Q: The target is the minor tail protein: MADFPLRLLVLKRLTEHLEGVYGHDENGNPYDLRGRVFRGRTVFGADTPLPALSILEAPRPDTPIYGGEEEAQHERNWALYLQGWVDEDKANPTDPAHWLMAAVDERLGLIVRETKGGGRPKPVDPVAHHLGGLISGFRYGPGVVRPADNQVSSKAYFYMPVQVGLATYVGEPYRSA

The starting minibinder is: SNDDFDAENSPEFQAFAERFLAPIEALGSPEDRESFQAELHKMIRFMYGKRAAALFRRRFEERQ

Predicted starting complex, target first:
């Protein structure tokens, strides 16, 4: 088994988690992200099967200072965003984007949701929680749905912001602290 | 919070912001441009805090 760089492993685990999105819209049309979650793709050709979702990295707001440290370095905001694409509904072109975005929202919630179980909060989904313990935090924000345009996409699409918390030891890029 | 993030001294953030501002400018309707900017402003505020969102709004206004 290959040792992945930790950030790549996190992106792969988020990919695998989001490939679990499946459902139907109000008209019974299925949507399914199996094999359709990508990393770093911003452009999809006209013949790309939809729906599709891409995990994209945004500039990191934190600037860690390495060296002289004996403790783990904590990054609270490894900034990511998701971009999703859908085939449009003929009458209401952005409706399928709202359905997919809501399903993604629900799926991301499994990473963070906790319930009170006998006095202590516990994960709703222990397998999904913090990607199986790989990361130290996860937050996501409200998305924005856009109709097709000539600049970003010829198909309806959405964005969702994500923040990943990560703890590492200096010089050890293959494991979390 | 990311409210201390110095977006004005981050060329990476500025390039990221430009990726969104250019498509906004190409929209034909001022109302569509404002609406898209406002939604992205919320996303940027979530990701980077108030200073970055304010810079994004200012760059949008400069392009009008």
């Amino acid at each position: 088994m290959a040792d992945f760089p930790l950030r790549l492993l996190v992106l792969k685990r988020l990919t695998e988690h989001l490939e679990g999105v499946y459902g139907h819209d109000e008209n019974g049309n299925p949507y399914d992200l199996r094999g359709r979650v990508f990393r770093g793709r911003t452009v999809f050709g006209a013949d790309t099967p939809l729906p599709a979702l891409s995990i994209l990295e945004a500039p990191r707001p934190d600037t860690p200072i390495y060296g002289g440290e004996e403790e783990a370095q904590h990054e609270r905001n490894w900034a990511l965003y998701l971009q999703g694409w859908v085939d449009e509904d003929k009458a209401n072109p952005t409706d399928p984007a709202h359905w997919l975005m809501a399903a993604v929202d629900e799926r991301l919630g499994l990473i963070v949701r906790e319930t009170k179980g006998g006095g202590r909060p516990k994960p709703v989904d222990p397998v999904a929680h913090h990607l199986g313990g790989l990361i130290s935090g996860f937050r996501y924000g409200p998305g924005v749905v856009r109709p097709a345009d000539n600049q970003v996409s010829s198909k309806a699409y959405f964005y969702m912001p994500v923040q990943v918390g990560l703890a590492t030891y200096v010089g050890e890029p293959y494991r979390s602290a | 919070s990311n409210d201390d993030f110095d977006a004005e001294n981050s060329p990476e953030f500025q390039a990221f912001a430009e990726r969104f501002l250019a498509p906004i400018e190409a929209l034909g309707s001022p109302e569509d441009r404002e609406s898209f900017q406002a939604e992205l402003h919320k996303m940027i505020r979530f990701m980077y805090g108030k200073r970055a969102a304010a810079l994004f709004r200012r760059r949008f206004e400069e392009r009008q």

A: All structures and binding outcomes here come from computation, not measurement.

Q: Are the binder substitutions F5L and A26Y harmful or helpful to the complex?

A: Very harmful, by prediction. In the starting design, binder F5 rests on target P61 and binder A26 on target Q151. The variant cannot be placed reliably, so its contacts are unknown. Losing one ring or crowding in another could be responsible. The starting design remains the reference, the best so far.

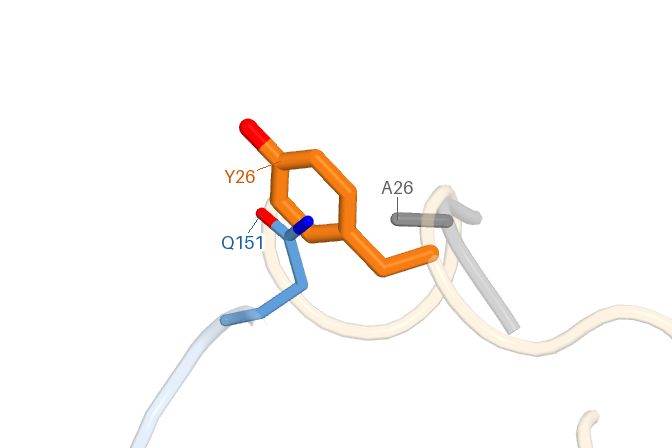
A26Y overlaid on the reference pose near target Q151, with the old side chain gray, the new one orange and the target blue. Here and below, any dashes link polar atoms that lie close in one sampled model; the text counts only contacts that most of the models share.

Q: Assuming an R19H, E39L variant were built, would it beat the reference at binding?

A: Probably not; it is predicted to fall short. In the binder's first helix, R19 grazes target T42 and Y81, while histidine makes no lasting contact. In its second helix, position 39 meets target V144 as either glutamate or leucine, so the more hydrophobic side chain finds no new partner.

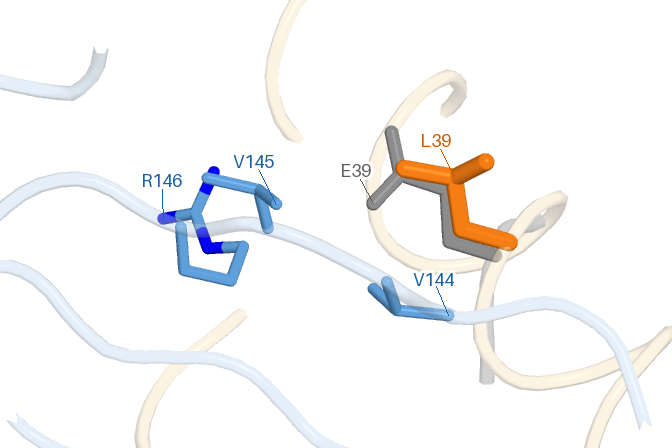
E39L beside target V144, V145 and R146.

Q: What's the effect of F5M with F36Y on binding?

A: Negative, and strongly so in the prediction. In the reference, binder F5 touches target P61, and binder F36 lies against target R146 and Y159. No dependable arrangement emerges for the variant. Methionine may replace a flat ring poorly, or the added hydroxyl may be hard to bury.

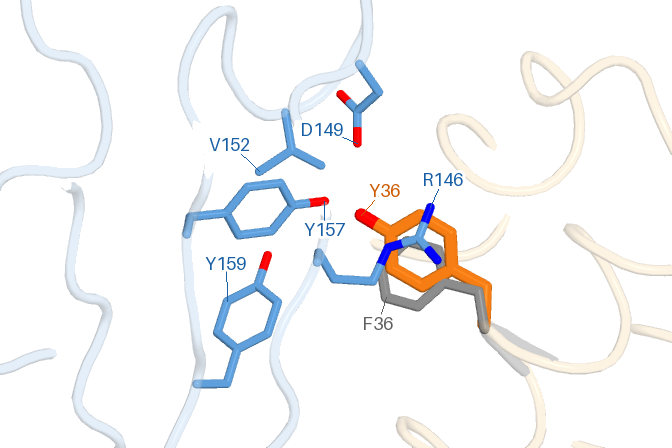
F36Y overlaid on the reference pose among target R146, D149, V152, Y157 and Y159.

Q: Do F13G and R19K help or harm the complex?

A: They are predicted to harm it badly. Binder F13 only brushes target P59, as binder R19 does target T42 and Y81, yet the variant's placement is uncertain. Such light contacts explain little. Glycine may destabilize the first helix, though its effect isn't isolated.

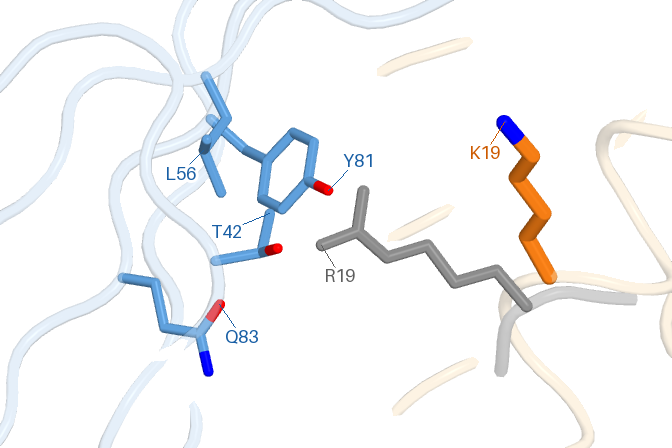
R19K overlaid on the reference pose near target T42, L56, Y81 and Q83.

Q: Would a P23Q variant bind better than the reference?

A: Most likely, yes, according to the prediction. Proline in the binder's first helix touches target Q151 and V152. Glutamine keeps the V152 contact and hydrogen-bonds to target Y159, while binder L27 reaches target D149. The longer polar side chain plausibly suits the tyrosine hydroxyl, and removing proline may also ease the helix. This variant becomes the reference.

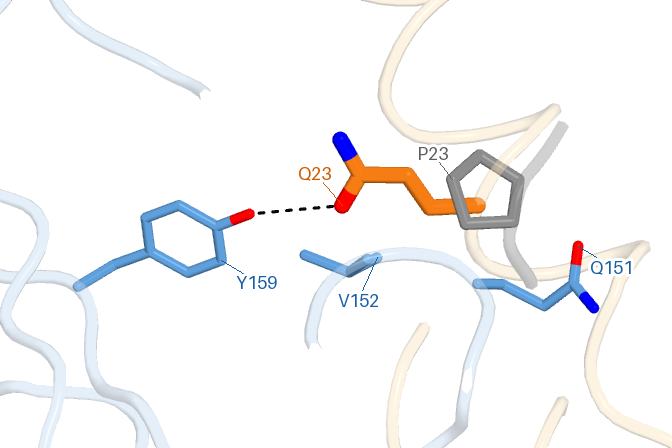
P23Q with target Q151, V152 and Y159.

Q: How do E12I and F36L affect binding?

A: Negatively, by a large computed margin. Binder position 12 touches target P59 before and after. At binder position 36, leucine retains target R146 but loses target Y159. The broader phenylalanine may fill this space better, but E12I could also contribute.

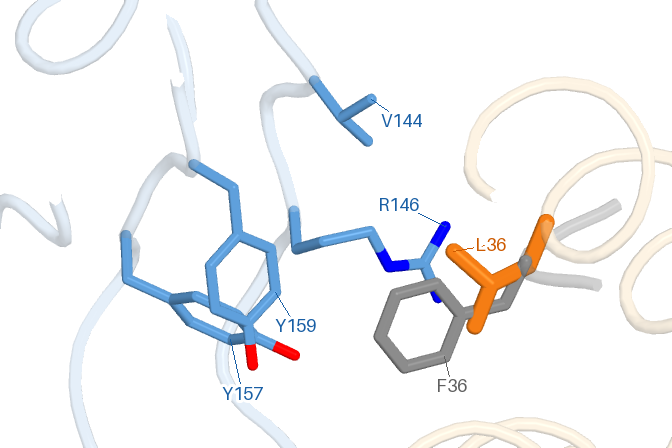
F36L among target V144, R146, Y157 and Y159.

Q: Is F16Y with F20M harmful or helpful?

A: Harmful, with a large predicted loss. These first-helix rings cover adjoining ground: binder F16 meets target A58, P59 and Y81, and binder F20 meets target Y81 and Y159. The variant has no trustworthy bound structure. Adding a hydroxyl and removing a ring may upset a close hydrophobic fit.

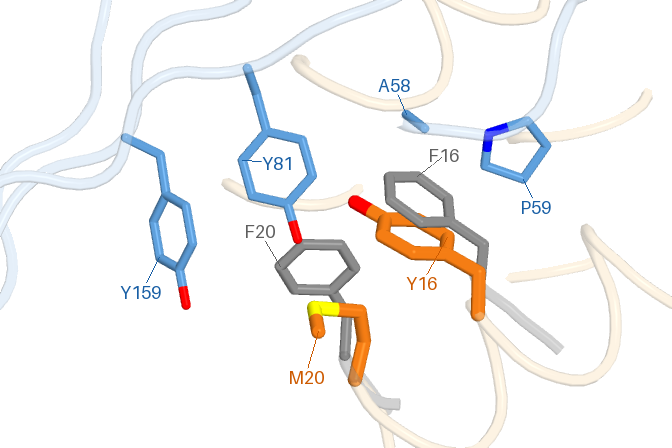
F16Y and F20M with target A58, P59, Y81 and Y159.

Q: If built, would an E12D, M47V variant outdo the reference?

A: Probably not; it is expected to fall far short. Binder E12 lies against target P59, while binder M47 touches target P161 and hydrogen-bonds through its backbone to target N77. The new contacts are unresolved. Both replacements are shorter and less suited to helices, so either reach or helix shape could suffer.

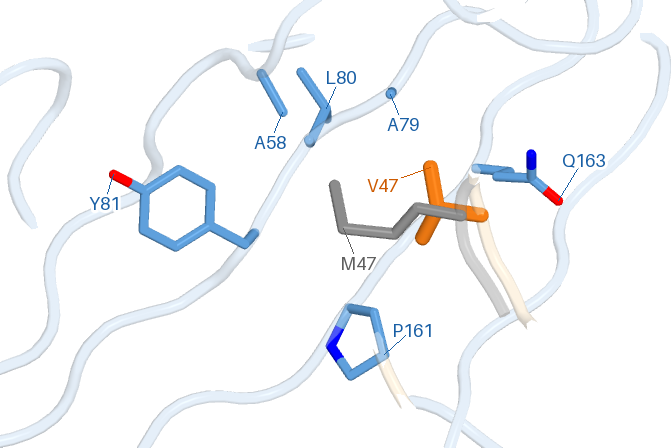
M47V near target A79, Y81, P161 and Q163.

Q: Briefly, what's the effect of N2S with F16Y?

A: Sharply negative, as modelled. Binder N2, in the opening loop, hydrogen-bonds to target N77, and binder F16 covers target A58, P59 and Y81. The variant finds no convincing position. Both variants containing F16Y fare badly, which casts suspicion on the hydroxyl, but serine might also be too short for the hydrogen bond.

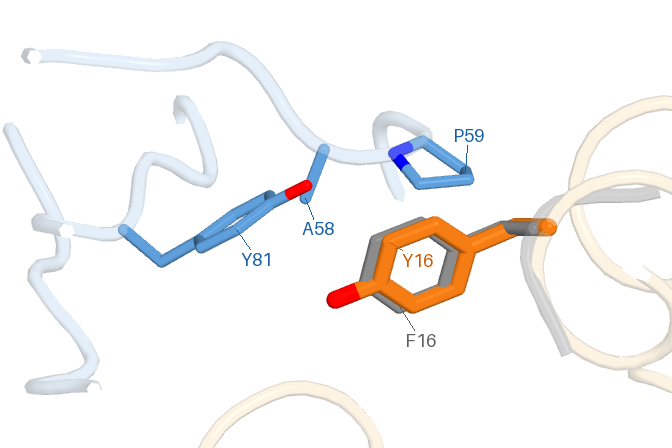
F16Y beside target A58, P59 and Y81.

Q: Is S35E helpful or harmful?

A: Harmful, the prediction says. Neither serine nor glutamate at this spot in the binder's second helix keeps in contact with the target, so the contacts don't explain the loss.

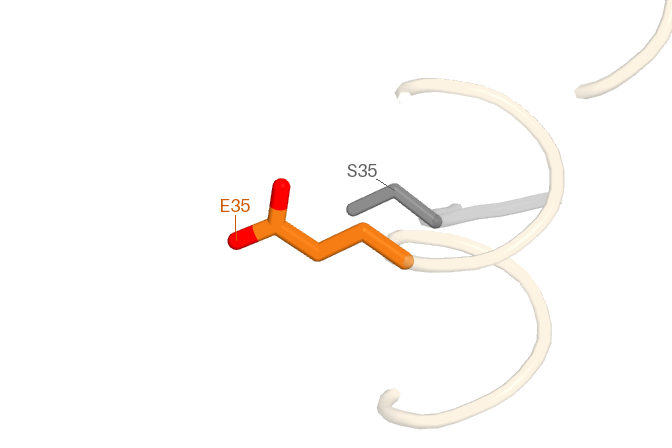
S35E, with no target residue close enough to draw.

Q: Suppose F5Y and Y48S were made together. Would that beat the reference?

A: Probably not; predicted binding is much worse. Binder Y48 lies against target P59 and P61 and hydrogen-bonds to the P59 backbone, whereas serine only skims both prolines. Binder Y5 keeps target P61, adds target R60 and hydrogen-bonds to its backbone. Binder N2, F13 and F46 gain contacts with target P61, P59 and V162, respectively, while binder A26 loses target Q151. Losing the tyrosine at 48 plausibly outweighs the gains, though neither substitution appears alone.

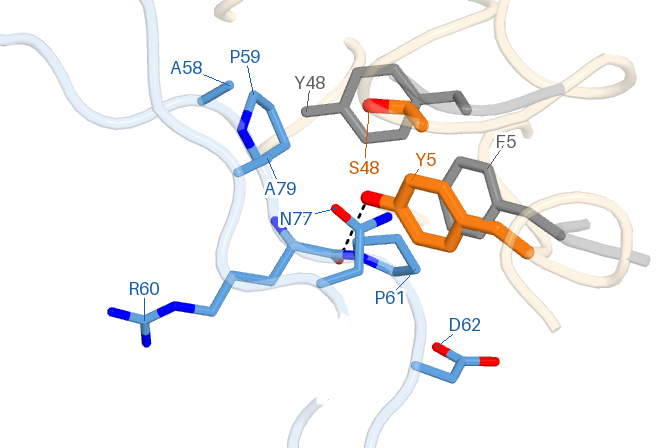
Y48S and F5Y near target P59, R60, P61 and N77.

Q: What does Q37F do to binding?

A: The predicted effect is neutral. Neither side chain at this second-helix position engages the target consistently, so the ring has no evident partner. The reference keeps Q37.

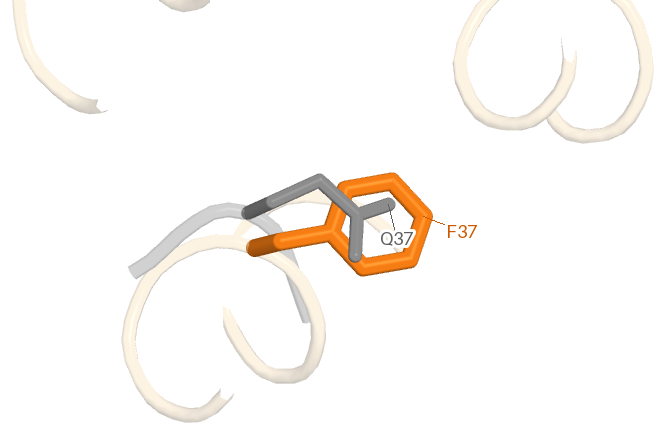
Q37F, with no target residue within drawing range.

Q: Are D4G and E39A harmful or helpful?

A: Helpful, as computed. Binder loop position 4 has no stable target contact either way, and alanine at binder position 39 touches target V144 as glutamate does. Elsewhere, binder L27, D32 and F36 settle against target P147. In exchange, binder Q23, A26 and F36 lose contact with target V152, Q151 and Y159, respectively. A small, helix-friendly alanine may permit a shift that glutamate or leucine would not, but glycine's share is unknown. Both substitutions join P23Q in the new reference.

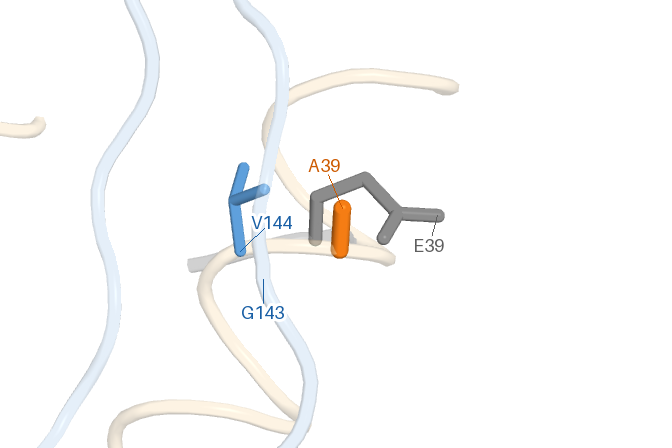
E39A beside target G143 and V144.

Q: Would an R51K variant, once built, beat that reference?

A: Probably not; it is expected to bind less well. The positive charge stays, and neither residue in the binder's third helix holds a target contact. The interface offers no explanation.

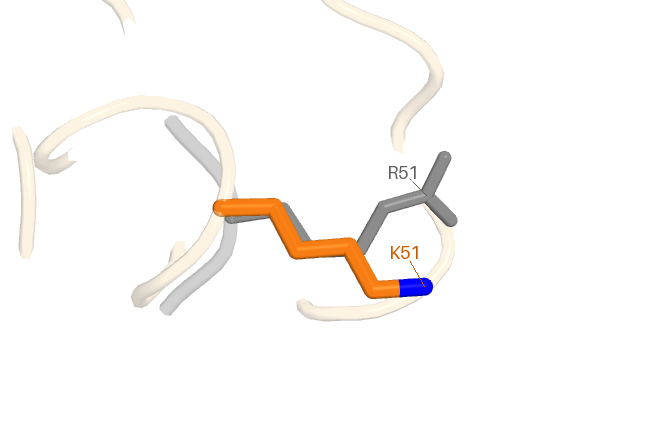
R51K, with no target residue near enough to show.

Q: And the effect of Q37F on the current reference?

A: Negative, with a large predicted drop. Position 37 still makes no lasting target contact, but binder L27, D32 and F36 all lose target P147, and F36 returns to target Y159. The substitution seems to undo the recent shift indirectly, which may be why a previously neutral change is costly here.

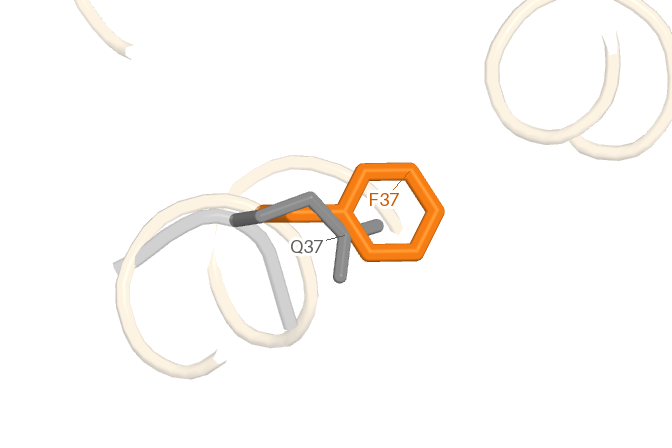
Q37F, with no target residue close enough to appear.

Q: Does F16V help or harm the complex?

A: It harms it greatly, by prediction. Binder F16 spans target A58, P59 and Y81, and with valine no reliable bound arrangement emerges. This single substitution ties the loss to position 16. Valine is probably too short to cover that patch, and it is less comfortable in a helix.

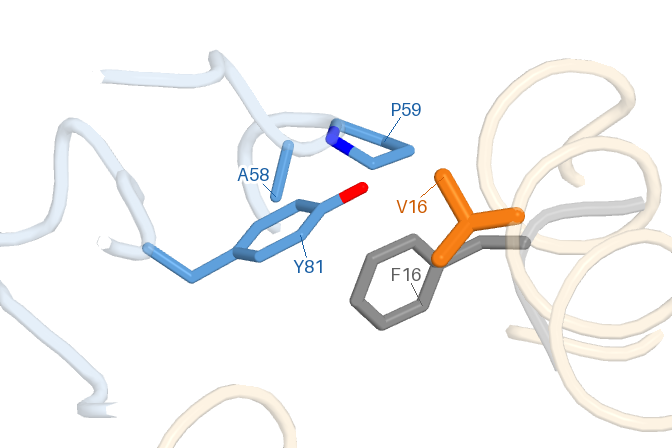
F16V with target A58, P59 and Y81.

Q: Which design is best overall?

A: The one carrying D4G, P23Q and E39A. It is predicted to bind far better than the start, with a confidently modelled interface.

Its sequence is: SNDGFDAENSPEFQAFAERFLAQIEALGSPEDRESFQAALHKMIRFMYGKRAAALFRRRFEERQ

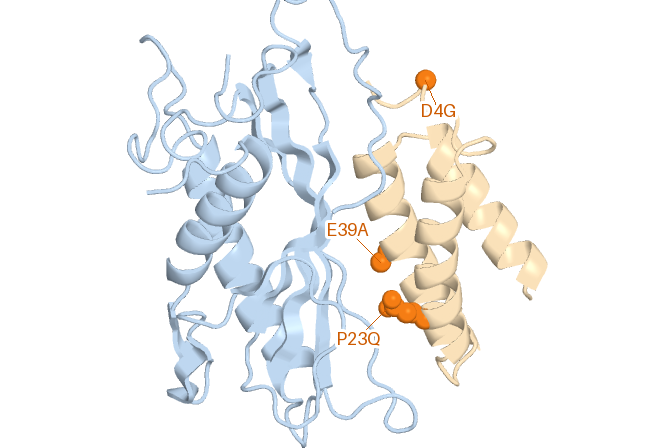
The final complex, with the target pale blue, the binder pale orange and the side chains that differ from the start as orange spheres.

Q: What does this target want from a binder?

A: The predictions favor aromatic side chains against the target's prolines and tyrosines. Binder F16, over target A58, P59 and Y81, has the clearest support. Evidence for the other rings comes from paired substitutions: binder F5 on target P61, binder F20 on target Y81 and Y159, binder F36 on target V144, R146 and P147, and binder Y48 on target P59 and P61. Binder L40, M43, F46 and M47 extend the hydrophobic face across the region of target V144 and P161, though the first three are never varied.

Around that face, they favor a hydrogen-bonding glutamine at binder position 23 for target Y159, and a small alanine at 39 together with glycine at 4. The modelled interface also has hydrogen bonds from binder N2 to target N77, from binder Y48 to the target P59 backbone, and from the binder backbone at G28, F46 and M47 to target D149, Q163 and N77, respectively.

They argue against shrinking the interface rings and, less certainly, against adding hydroxyls at binder positions 16 and 36. Nor are positions without target contacts free to change: S35E, R51K and, in the final design, Q37F all weaken predicted binding.